User: What surface does this minibinder cover on its target, a DUF1858 domain-containing protein from Chloroflexota?

Target: MEDAMLAELTVAELLARWPQTIPVFLRHQMACVGCFMSPFETLADVAAVYDVHLSHFVDELQQAIQPSGKTA

Starting binder: SRAAEEMIEEFVRLLHKHLGLSEDELEEIRRSKRDIFAAVSSPRKIYIHMYKVFRRMLEQYGVSRKERRRIMREFERVMGRELRKVIEEMRQ

In silico complex, binder last:
């Protein structure tokens, strides 16, 4: 459920709350982070257009949000 | 590519026509979409992305449902033509 909730956030919302996620976007060559369009693009939309697996992308974002291992 | 630039320009034209974005905003969008075309090889996914974003912008700018449906039919007609050009160019 948390993965689905992140996927529905806009890029603008994510970056406003967790700017530490910017490097994840840059690693995927998602150069439009923080641009005018970001309030209108969801994380699911971005993953789909860049051909990144949504669940993997969300996991990378969650790791950037929570730098220590979550479940081990 | 030439077809990708034409698709971007048509998207920008629709944004200007229906939402009245500033030239600075339009130029930022051009740059963003050029970057996506450079990184992505699936023009159909770019079309779908443009479609969803454009519709969402119309909604958030307060365009009525009736007008949104009319404008989105125009989007489909115009941008579908541009998508076909991009797909054809990629196959050459």
């Amino acid at each position: 459920m948390e993965d689905a909730m992140l996927a529905e956030l806009t890029v603008a919302e994510l970056l406003a709350r967790w700017p530490q996620t910017i490097p994840v976007f840059l690693r995927h060559q998602m150069a439009c982070v923080g641009c005018f369009m970001s309030p209108f693009e969801t994380l699911a939309d971005v993953a789909a257009v860049y051909d990144v697996h949504l669940s993997h992308f969300v996991d990378e974002l969650q790791q950037a949000i929570q730098p220590s291992g979550k479940t081990a | 590519s030439r077809a990708a630039e034409e698709m971007i320009e048509e998207f920008v034209r629709l944004l200007h026509k229906h939402l009245g974005l500033s030239e600075d905003e339009l130029e930022e969008i051009r740059r963003s979409k050029r970057d996506i075309f450079a990184a992505v090889s699936s023009p159909r996914k770019i079309y779908i992305h443009m479609y969803k974003v454009f519709r969402r912008m119309l909604e958030q700018y307060g365009v009525s449902r009736k007008e949104r449906r009319r404008i989105m039919r125009e989007f489909e007609r115009v941008m579908g033509r541009e998508l076909r050009k991009v797909i054809e160019e990629m196959r050459q």

Expert: It covers a hydrophobic patch formed by target F36, M37, F40, V49 and Y50, alongside the acidic E41, D45 and D51. The binder's second and third helices supply most contacts. All structures and outcomes here are computed rather than measured, so real binding may differ.

User: What does the replacement S32P do in the first round?

Expert: It is predicted to be neutral, so the parent, meaning the best design so far, stays. Binder S32, in helix 2, only grazes target C32 and C35. Proline often strains helices, but its placement here is too uncertain to interpret.

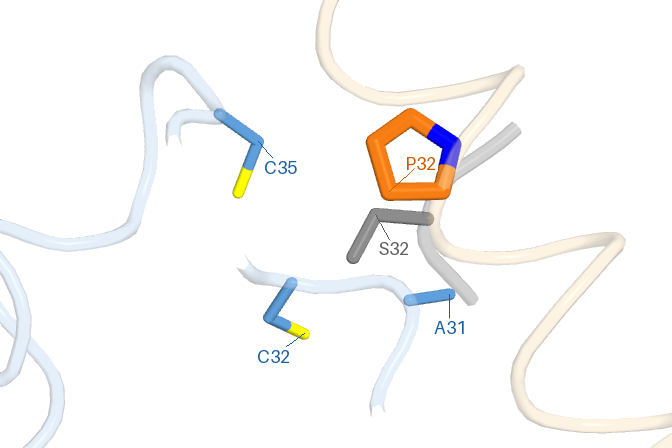
S32P is shown near target A31, C32 and C35, with the old side chain gray, the new one orange and target residues blue. These views use one predicted model apiece and draw its polar contacts as dashes; the text goes by what most predictions agree on, which may be fewer bonds.

User: What about I46M/M57R in helix 3?

Expert: Predicted binding is unchanged, and neither is kept. Either residue at binder position 46 just brushes target V49. Binder M57 lies against target F36, M37 and F40, while arginine retains only F40. Other contacts shift too, without explaining the even result.

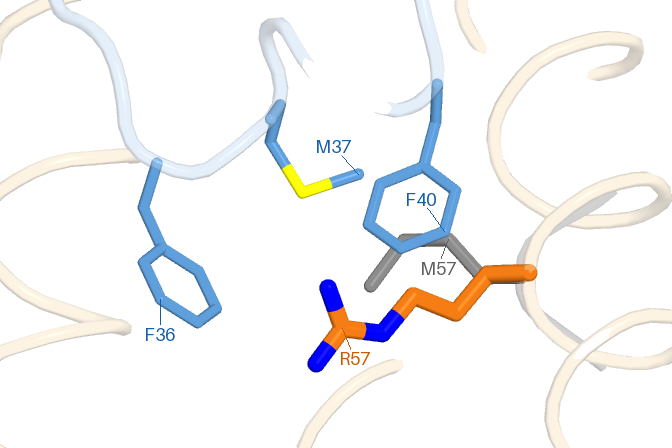
M57R is shown with target F36, M37 and F40.

User: And Q60Y, further along that helix?

Expert: It is predicted to be tolerated, leaving the parent in place. Tyrosine rests on target F40 as glutamine does, but binder Y61 loses its contact there, so one ring may simply substitute for another.

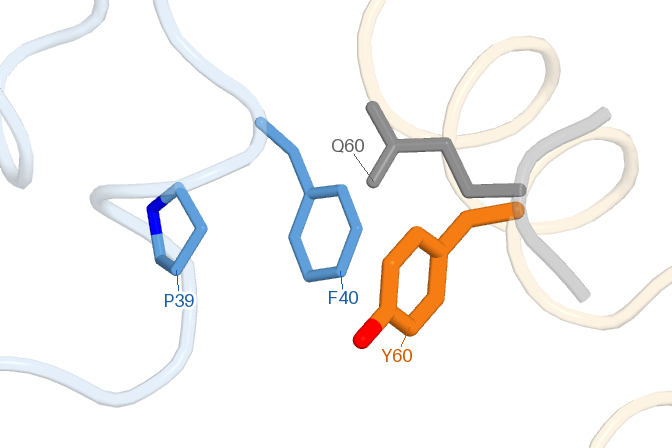
Q60Y appears beside target P39 and F40.

User: How does D35H/Q60M fare?

Expert: It scores level with the parent and is set aside. In helix 2, histidine keeps aspartate's contact with target A31 and adds a hydrogen bond to the target Q29 backbone. Methionine, like glutamine, meets target F40.

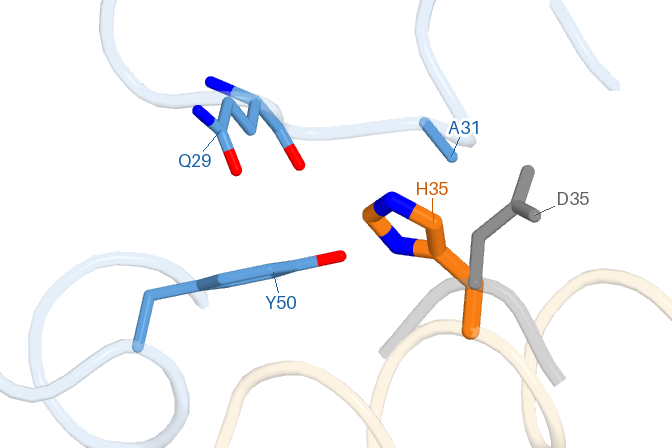
D35H is drawn with target Q29, A31 and Y50.

User: What happens with H49F in helix 3?

Expert: Predicted binding is greatly improved, and this becomes the parent. Histidine touches target E41, D45 and V49, hydrogen bonding to E41. Phenylalanine gives up that bond, keeps those neighbours and also reaches target V46. A nonpolar ring probably suits these valines better than a polar one.

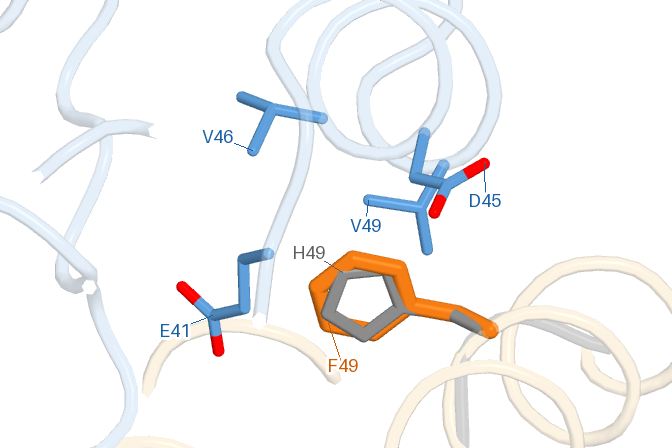
H49F is shown among target E41, D45, V46 and V49.

User: What does L21Y/I36Q do?

Expert: The pair is predicted to be neutral and is not retained. Tyrosine takes over leucine's contact from a binder loop to target F36. In helix 2, glutamine preserves isoleucine's packing with target Y50 and adds a hydrogen bond. Meanwhile, binder K33 loses its salt bridge to target E41, and binder M57 leaves target F36.

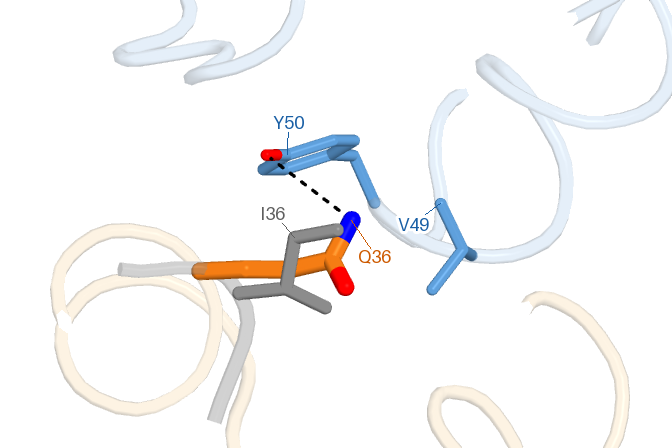
I36Q appears with target V49 and Y50.

User: And A39K in helix 2?

Expert: Predicted binding is unchanged, so the parent stands. Alanine's contact with target Y50 gives way to lysine lying along target Q29 and hydrogen bonding to its backbone, apparently an even trade.

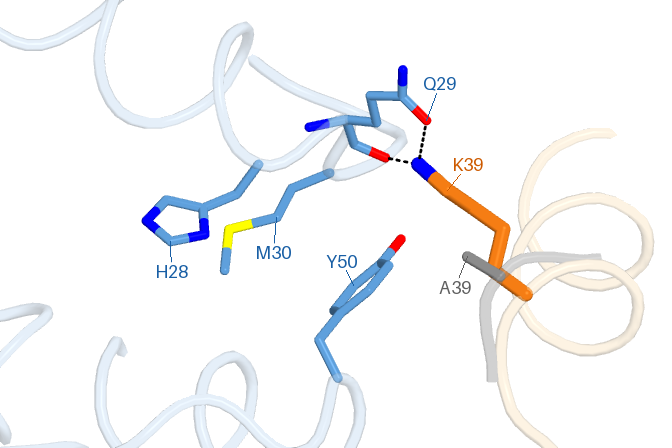
A39K is drawn with target H28, Q29, M30 and Y50.

User: How about I29W in the same helix?

Expert: It scores below the parent and is dropped. Both side chains meet target F36 and M37, but binder E28 loses its hydrogen bond to the target F36 backbone. The bulky indole may nudge the surfaces apart.

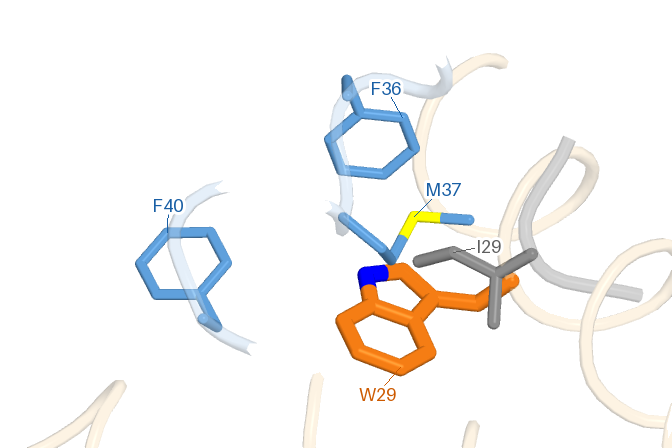
I29W is shown beside target F36, M37 and F40.

User: What comes of S32H/A39V?

Expert: This pair is predicted to be advantageous, and both join H49F in the parent. Where serine hardly reaches the target, histidine nestles among target A31, C32, C35, M37 and E41, hydrogen bonding to E41 and the A31 backbone. Valine keeps alanine's contact with target Y50 and adds Q29. Binder V53 leaves target F40. Histidine's contacts change most, but this round cannot divide the credit.

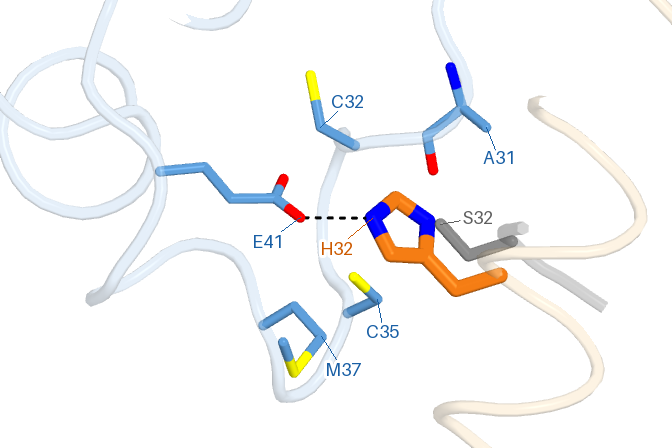
S32H appears among target A31, C32, C35, M37 and E41.

User: And the neighbouring replacement, K33F?

Expert: It is predicted to be strongly beneficial and is carried forward. Lysine's salt bridge with target E41 disappears, and phenylalanine only skims target M37, so the contacts do not explain the gain. The ring might support the binder's own packing.

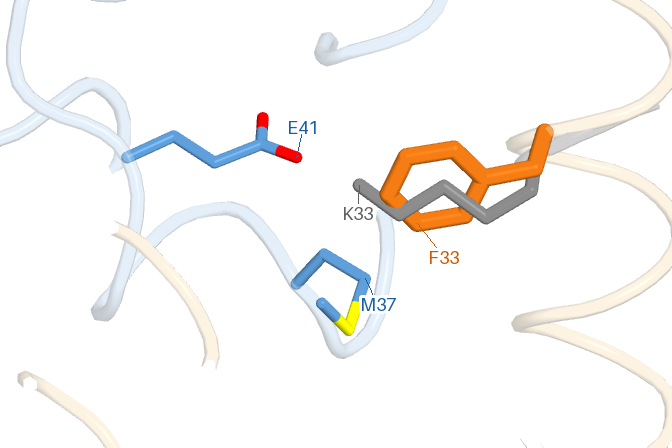
K33F is shown with target M37 and E41.

User: What does F33V do there?

Expert: Predicted binding is reduced, so phenylalanine stays. Valine makes no lasting target contact, binder F49 loses target V46, and binder Q60 loses a hydrogen bond to the target P39 backbone. A large ring may position the helices better than a small, branched side chain.

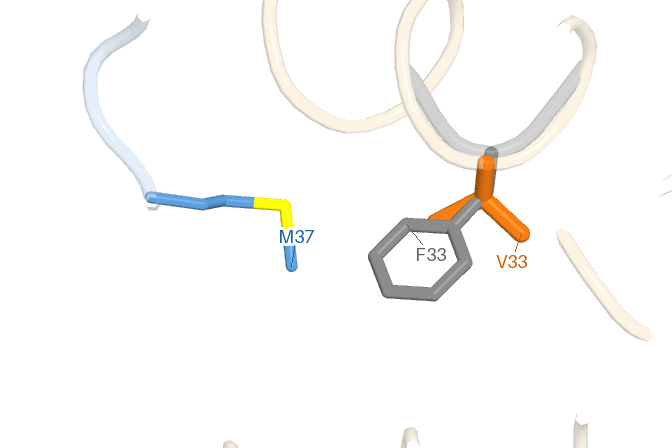
F33V is drawn near target M37.

User: How does Y61L in helix 3 fare?

Expert: It is predicted to be damaging and is discarded. Tyrosine leans on target F40, whereas leucine finds no stable partner, and the bond from binder Q60 to target P39 goes. Leucine probably lacks the ring's reach.

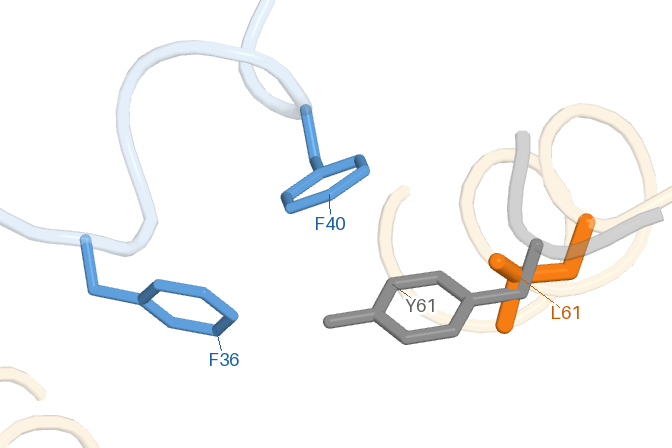
Y61L appears beside target F36 and F40.

User: What about E25S/F49Q?

Expert: The pair scores below the parent, which stays. Serine in helix 2 still touches target F36. Glutamine hydrogen bonds to target E41 but, of phenylalanine's packing partners, keeps only target V49. That fits a preference for a nonpolar ring, although E25S may contribute.

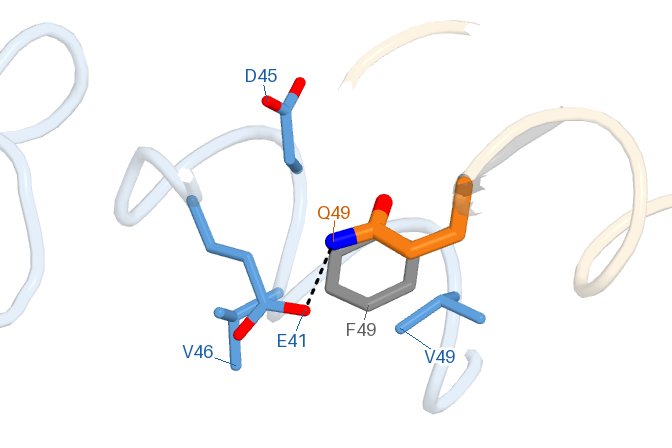
F49Q is shown with target E41, D45, V46 and V49.

User: And F49Y/M57K?

Expert: Predicted binding is sharply reduced, and neither is kept. No reliable arrangement emerges, so the new contacts are unknown. Both add polarity where the parent has hydrophobic packing, around target V46 and F36 respectively. Arginine at binder position 57 is tolerated in an earlier pair, which cautions against blaming the charge alone.

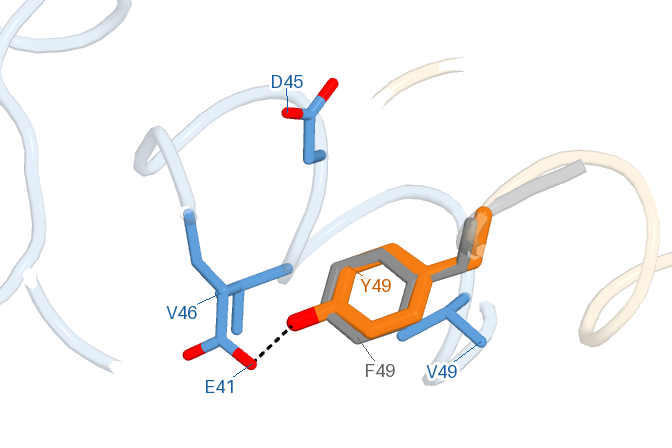
F49Y is drawn with target E41, D45, V46 and V49.

User: What happens with I29T/F49W?

Expert: It is predicted to be highly deleterious, so the parent remains. Threonine keeps isoleucine's contact with target M37 but loses F36. Tryptophan hydrogen bonds to target E41 and reaches Y50 while leaving D45, and binder Y61 comes off target F40. An undersized residue at one site, an oversized ring at the other, or both could be responsible.

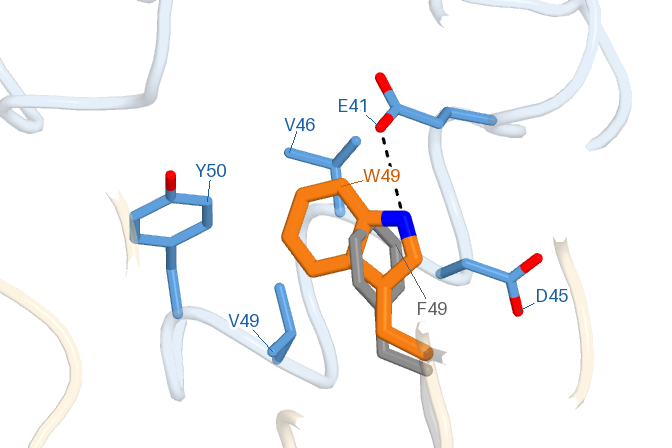
F49W appears among target E41, D45, V46, V49 and Y50.

User: What does H32D do?

Expert: It scores far below the parent and is dropped. Aspartate still touches target C32, C35 and M37 but loses histidine's hydrogen bonds to target A31 and E41. Its carboxylate cannot donate such bonds and probably repels that glutamate.

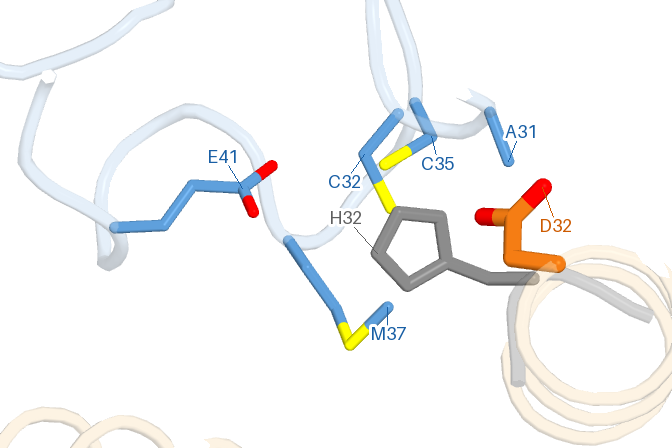
H32D is shown with target A31, C32, C35, M37 and E41.

User: And K52I in helix 3?

Expert: Predicted binding is reduced, and lysine stays. Lysine lies against target D45 and forms a salt bridge, while isoleucine scarcely reaches it. Binder F49 also loses target V46, and binder Q60 its bond to target P39. This acidic spot seems to favor a long, positive partner.

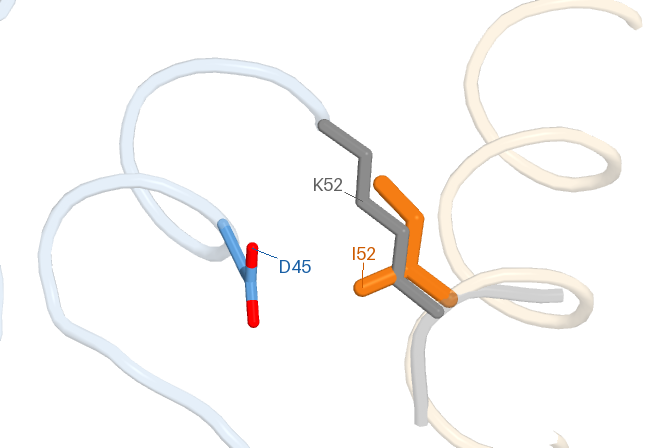
K52I is drawn beside target D45.

User: Which design is best overall?

Expert: The one carrying S32H/K33F/A39V/H49F, which scores far above the start and has a confidently predicted interface.

Final binder: SRAAEEMIEEFVRLLHKHLGLSEDELEEIRRHFRDIFAVVSSPRKIYIFMYKVFRRMLEQYGVSRKERRRIMREFERVMGRELRKVIEEMRQ

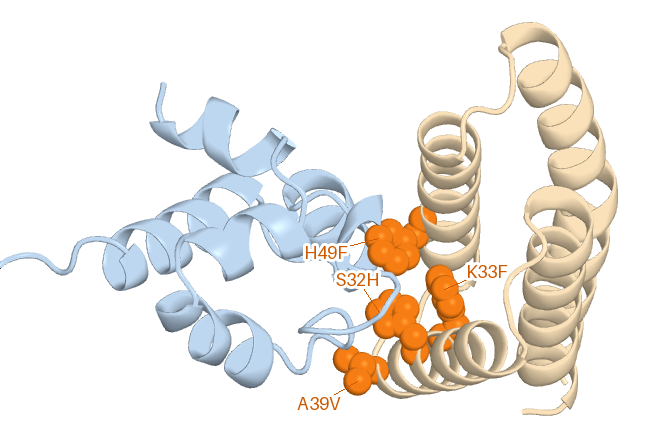
The whole final complex is shown with the target pale blue, the binder pale orange and side chains that differ from the start as orange spheres.

User: What does this target want from a binder?

Expert: The predictions favor phenylalanine at binder position 49, against target V46 and V49, and histidine at 32, hydrogen bonding to target A31 and E41. They also favor phenylalanine at 33, despite its slight contact, a positive K52 opposite target D45, and an aromatic Y61 on target F40. Medium-sized, hydrophobic I29 suits target F36 and M37. Binder V39 is retained, but its separate value is untested.

They disfavor an acid at binder position 32, tryptophan at 29, and smaller aliphatic residues at 33, 52 or 61. Glutamine, tyrosine and tryptophan at 49 also look unfavorable, though each comes with a second replacement. Extra hydrogen bonds to target Q29 or Y50 bring no evident gain, so the predictions put well-fitted side chains around target M37, E41 and V46 first.